Researcher: The target is a DUF3757 domain-containing protein from Yersinia, possibly just one domain. The binding site spans strands and loops.

Target sequence: MTTKLVALSLFLFSQYILADEKFSCPSKSEINHQQGVYTSNDGKWLGVSLGTENNGYINSFMHVIYIPYKNLDQKIGTLTSCKYSLEFGSVDMYFRDEDSLGDGGMYLSIEGEINWLKSPELLYGSEAYMCTATHTNQCILKRLTHDIVSAYKATF

Starting 67-residue minibinder: MSKEEAFERKIRALEQLKDLFRKRFKDNPENQQAMGERIQVLIKAALSYKEAVEDNDDDDDDGDRRR

Here is the predicted structure of the unmutated complex.
Amino acid sequence: MTTKLVALSLFLFSQYILADEKFSCPSKSEINHQQGVYTSNDGKWLGVSLGTENNGYINSFMHVIYIPYKNLDQKIGTLTSCKYSLEFGSVDMYFRDEDSLGDGGMYLSIEGEINWLKSPELLYGSEAYMCTATHTNQCILKRLTHDIVSAYKATF
Amino acid sequence: MSKEEAFERKIRALEQLKDLFRKRFKDNPENQQAMGERIQVLIKAALSYKEAVEDNDDDDDDGDRRR
């Protein structure tokens, strides 16, 4: 009896220790551009415009699309891109992180976050959610740690 | 930077993104295909623009109206 109670307590305590990180698209002030290539100050966001020689400044954030991974309980997913309007046209900014070797630590959750609406249609062959709030800091996701993701994968 | 260097930088960036999403969606083949196709459209557009500039024609950008 006591052994099971100790194990349960450790399990519950471990769940409270695991922390999420707030994640959002970069603000327009964090994005620089040179000749059709758009980059964030931290180097983690990259976009390429379909422009001639200069599509100009970012005017505004348009939206971000979240796609749940089908193999992770539909509660963990990733972004396709953060979309911004330009003086001429638009650009999609994609998250890349050299530390994450292909999957980017891009395990995100929108559970409990406001401003996310389920798309009425499939996008990119998948159920999708969209946030169209005026500013990127109103489209918040939680970035999950690799330990949390690994625990989910071990359950399924 | 020169126009040639800028073009090569664009293509390199797009190819890196294509590989990134191939890996990110390795267990989600429909998403992998859709993202790969999206990035491939950008690569083809960049190549077509380079050819049009070399012909001294005005630009005609139609790639932004994806739905």

How do they meet?

Modeller: Binder helix 1 lies along target L46, V48 and Y94, while helix 2 reaches target T80 and Y124. All structures and outcomes here are computed, and none is confirmed by experiment. Each mutant is compared with the reference, the best design so far.

Researcher: Take A6I with F7Y, in helix 1. Binder A6 touches target Q35, and F7 has no steady partner.

Modeller: This comes out ahead in the prediction and becomes the reference. I6 keeps the contact and Y7 reaches target T52. Larger side chains probably cover more of these loops, though neither edit is isolated.

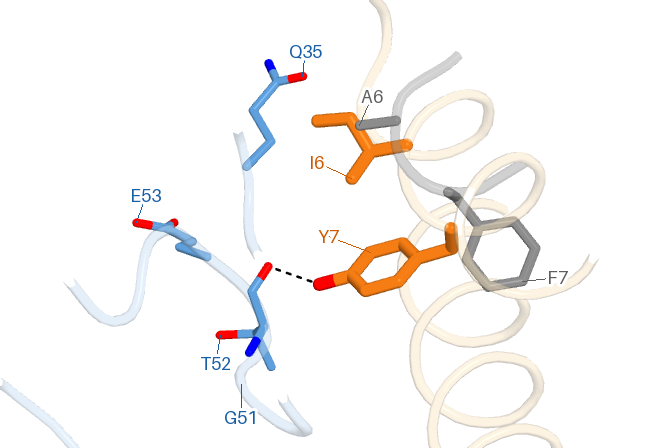
A6I and F7Y near target Q35 and T52, with old side chains gray, new ones orange and target residues blue. Dashes in these pictures mark polar contacts in a single prediction; only those that persist from model to model count as bonds in the text.

Researcher: What about M1S with R24Q? Binder M1 grazes target Q35, while R24 touches target M106 and hydrogen-bonds to the F95 and G104 backbones.

Modeller: Predicted affinity is lower. S1 has no steady contact, and Q24 bonds to target T78 instead. Losing arginine's reach may matter in this setting, but M1S could also contribute.

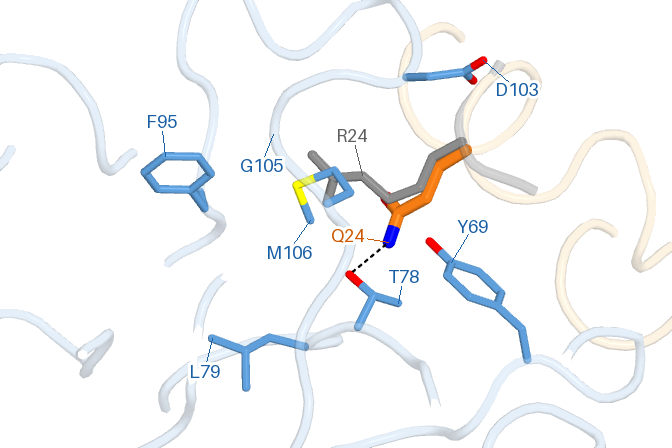
R24Q near target T78, F95 and M106.

Researcher: And R38H with Y49M, in helix 2? Binder R38 forms a salt bridge with target D92 and bonds to Y94 and Y124. Binder Y49 touches target T52.

Modeller: The pair is predicted to be tolerated, without gain, so the reference stays. H38 still meets target Y94 and Y124 but drops the bridge, and M49 loses contact. Neither lost interaction seems essential.

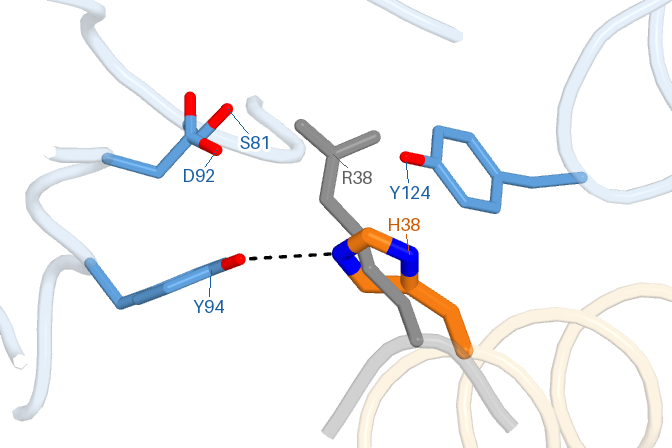
R38H near target D92, Y94 and Y124.

Researcher: K23R? Binder K23, in helix 1, pairs with target E98 and touches D103 and G104.

Modeller: The prediction hardly moves. R23 keeps only the salt bridge, which either positive side chain can supply.

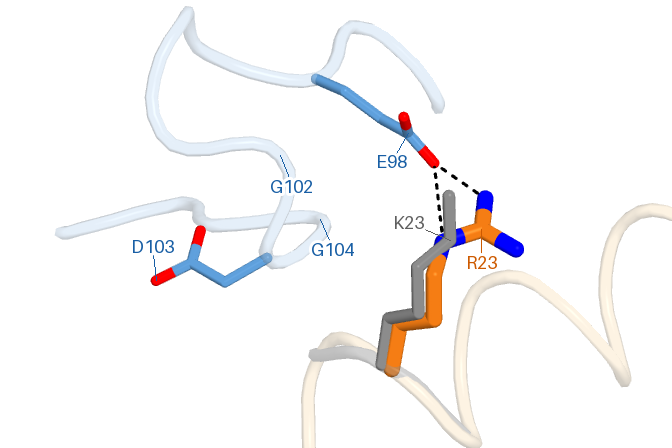
K23R near target E98, D103 and G104.

Researcher: Suppose K23Y replaces that lysine, alongside N28M. Binder N28, between the helices, hydrogen-bonds to target N71 and the K70 backbone.

Modeller: That mutant comes out behind in the prediction. Y23 merely brushes target D103, and M28 rests against target Y69. The salt bridge and loop hydrogen bonds vanish together, so either loss could explain it.

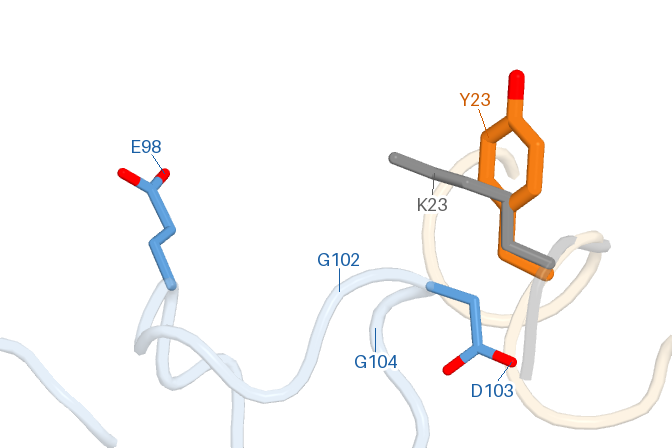
K23Y near target E98 and D103.

Researcher: How about L17P, N28V and E30V? Binder L17 touches target L46 and Y94, N28 makes those loop bonds, and E30 pairs with target K70.

Modeller: They are predicted to be damaging, and the binder sits differently. P17 and V28 lose contact, while V30 meets target Y124. Proline may disrupt helix 1, though the other edits also remove polar interactions.

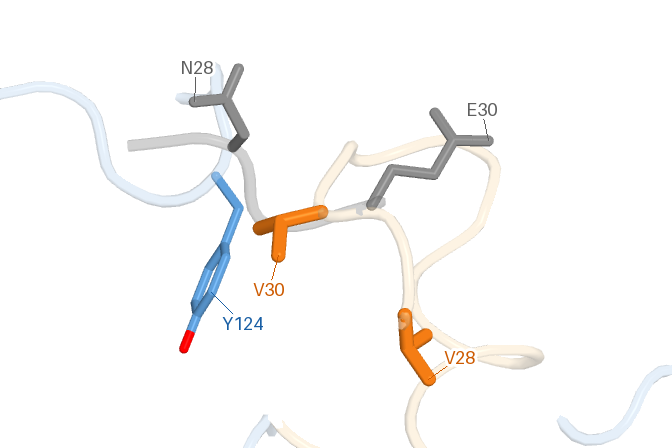
E30V and N28V with target Y124, the old binder overlaid on the new pose.

Researcher: What does K10Q do? Binder K10, in helix 1, touches target G36 and V48 and bonds to the S49 and G51 backbones.

Modeller: Predicted affinity is higher, making this the reference. Q10 bonds to the target backbone at Q35 and G51 and touches V48 and L50. Its neutral amide both donates and accepts hydrogen bonds, which probably suits it to linking these loops.

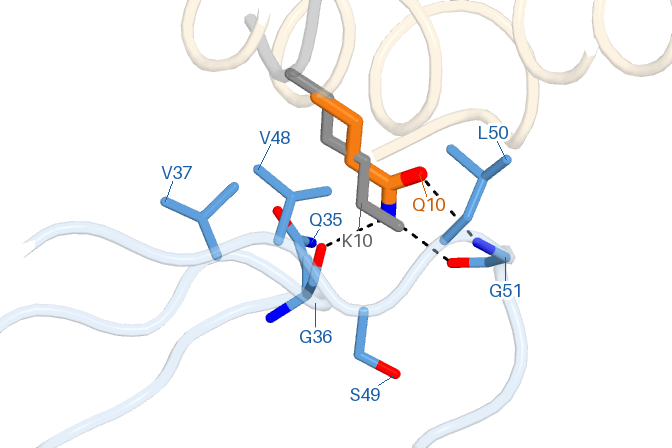
K10Q near target Q35, V48, L50 and G51.

Researcher: M35L? Binder M35, in helix 2, lies against target T80 and Y124.

Modeller: It comes out level in the prediction. L35 keeps both partners, so a similarly sized hydrophobic side chain apparently suffices.

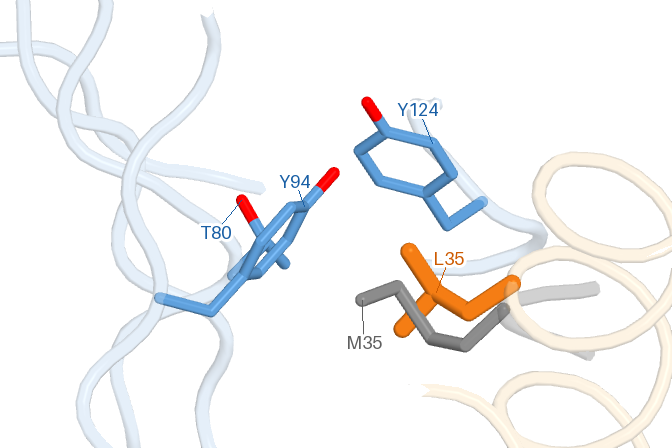
M35L near target T80 and Y124.

Researcher: And E37D? Binder E37, on the same helix, has no steady target contact.

Modeller: Predicted affinity is essentially unchanged. D37 makes none either, and it keeps the charge.

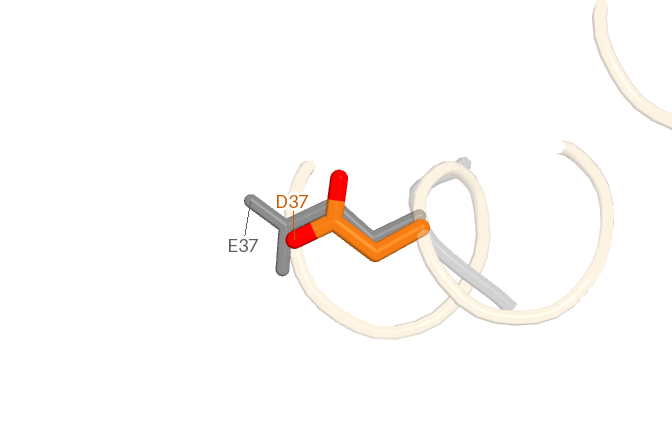
E37D, with no target residue close enough to draw.

Researcher: Consider Q10Y, replacing the binder glutamine that links the target's Q35 and G51 backbones.

Modeller: The edit is predicted to be damaging. Y10 touches target G36, V48 and T52 and bonds to the S49 and G51 backbones, but the Q35 link goes. Binder K3 and Y7 lose contacts too, so the ring may displace its neighbours.

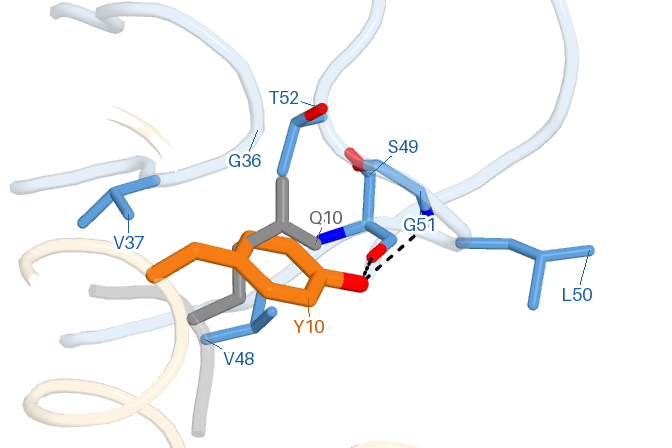
Q10Y near target V48, S49, G51 and T52.

Researcher: R24I with M35N? Binder R24 bonds to the target's F95 and G104 backbones and touches M106. Binder M35 covers target T80 and Y124.

Modeller: Predicted affinity is far lower. Both replacements only skim the target, and binder F25 loses target I67 and Y69. Isoleucine's side chain cannot hydrogen-bond and asparagine is short and polar, so both patches probably suffer, in unknown proportion.

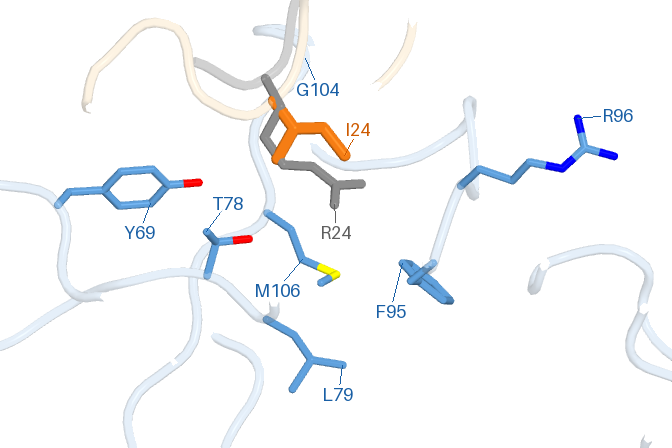
R24I near target T78, F95 and G104.

Researcher: What of L17I, F21L and N31T? Binder L17 touches target L46 and Y94, F21 touches Y94, and N31, in helix 2, bonds to the target's Y124 backbone.

Modeller: Together they are predicted to be advantageous and become the reference. I17 and L21 keep those partners. T31 nestles against target Y124, adding a backbone-to-backbone bond with it and a hydrogen bond to S126. A closer fit to that loop is plausible, but the credit cannot be separated.

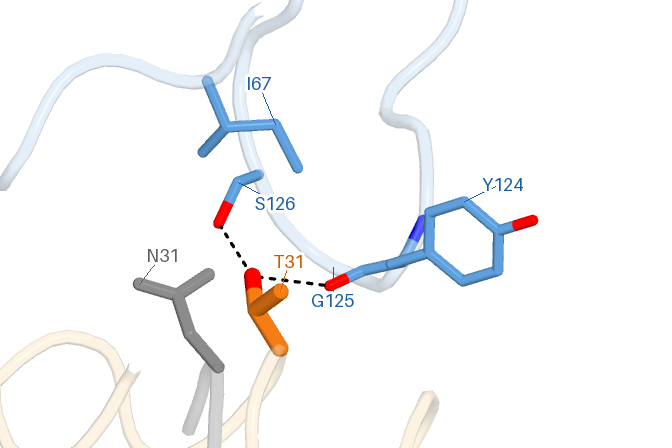
N31T near target Y124, G125 and S126.

Researcher: Now K3R, L21I and R24Q. Binder K3 touches target T52, L21 touches Y94, and R24's side chain meets T78, M106 and the F95 backbone.

Modeller: This mutant ties with the reference in the prediction. R3 and I21 keep their partners, while Q24 bonds to target T78 and the L79 backbone. Arginine therefore seems replaceable here, and the earlier setback with R24Q may reflect its context or M1S.

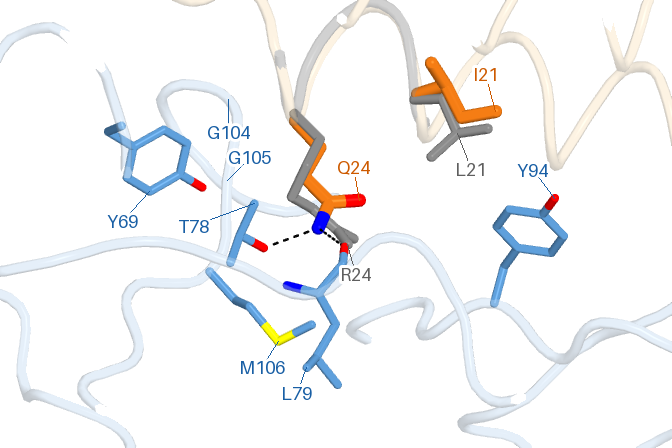
R24Q and L21I near target T78, L79 and Y94.

Researcher: R38Y? Binder R38 pairs with target D92 but also sits near the positive K83.

Modeller: It is predicted to be tolerated, with no benefit. Y38 only grazes target D92 and Y94. Losing attraction and repulsion together may roughly cancel.

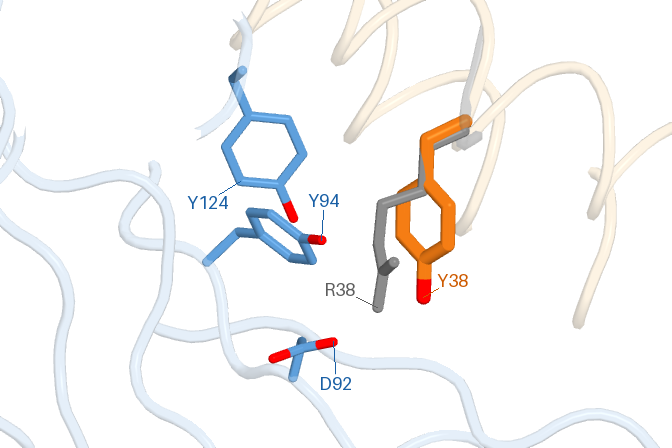
R38Y near target D92 and Y94.

Researcher: E30N with I39E, in helix 2? Binder E30 pairs with target K70 and touches G125, while I39 brushes target Y94.

Modeller: Predicted affinity stays about the same. N30 keeps only G125, and E39 hydrogen-bonds to Y94. Either the salt bridge matters little or the new bond compensates.

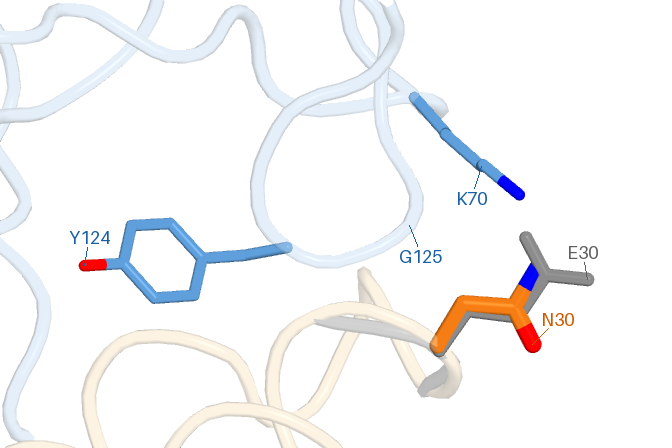
E30N near target K70 and G125.

Researcher: And L20I? Binder L20, in helix 1, leans on target R96.

Modeller: The prediction shows no real difference. I20 keeps that contact, so either branching pattern seems to fit.

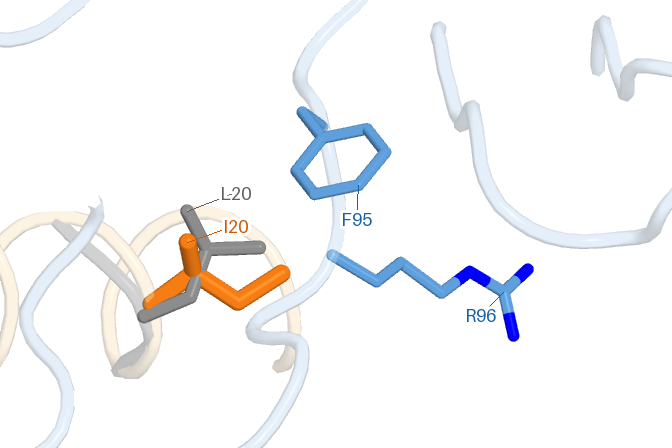
L20I near target F95 and R96.

Researcher: Which design is best overall?

Modeller: The one carrying A6I, F7Y, K10Q, L17I, F21L and N31T. It comes out far ahead of the start in the prediction, with a confidently modelled interface.

Final sequence: MSKEEIYERQIRALEQIKDLLRKRFKDNPETQQAMGERIQVLIKAALSYKEAVEDNDDDDDDGDRRR

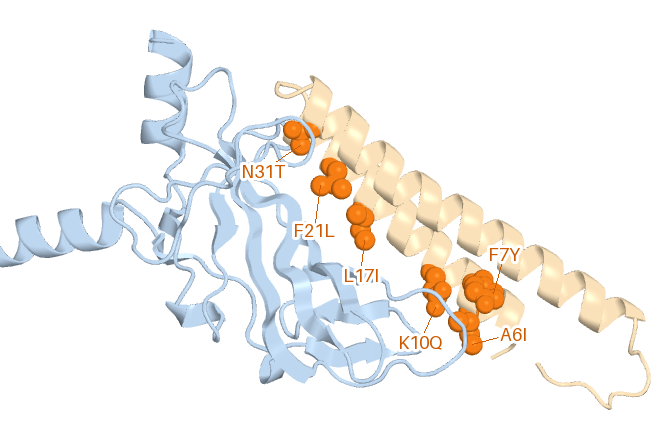
The final complex, target pale blue and binder pale orange, with changed side chains as orange spheres.

Researcher: So what does this target want from a binder?

Modeller: The predictions favor glutamine at binder position 10, linking the target's Q35 and G51 backbones. That is the only gain traced to a single edit. As groups, they favor I6 and Y7 against target Q35 and T52, and aliphatic residues at 17 and 21 over target Y94 together with T31 at the Y124 loop.

They also support methionine or leucine at binder position 35, a long hydrogen-bonding side chain at 24, a positive charge at 23 facing target E98, and asparagine at 28. Positions 20, 37 and 38 accept the replacements tried.

They argue against tyrosine at binder position 10 and, on evidence from combined edits, against proline within helix 1, hydrophobic replacements at 24 or 28, and a short polar residue at 35.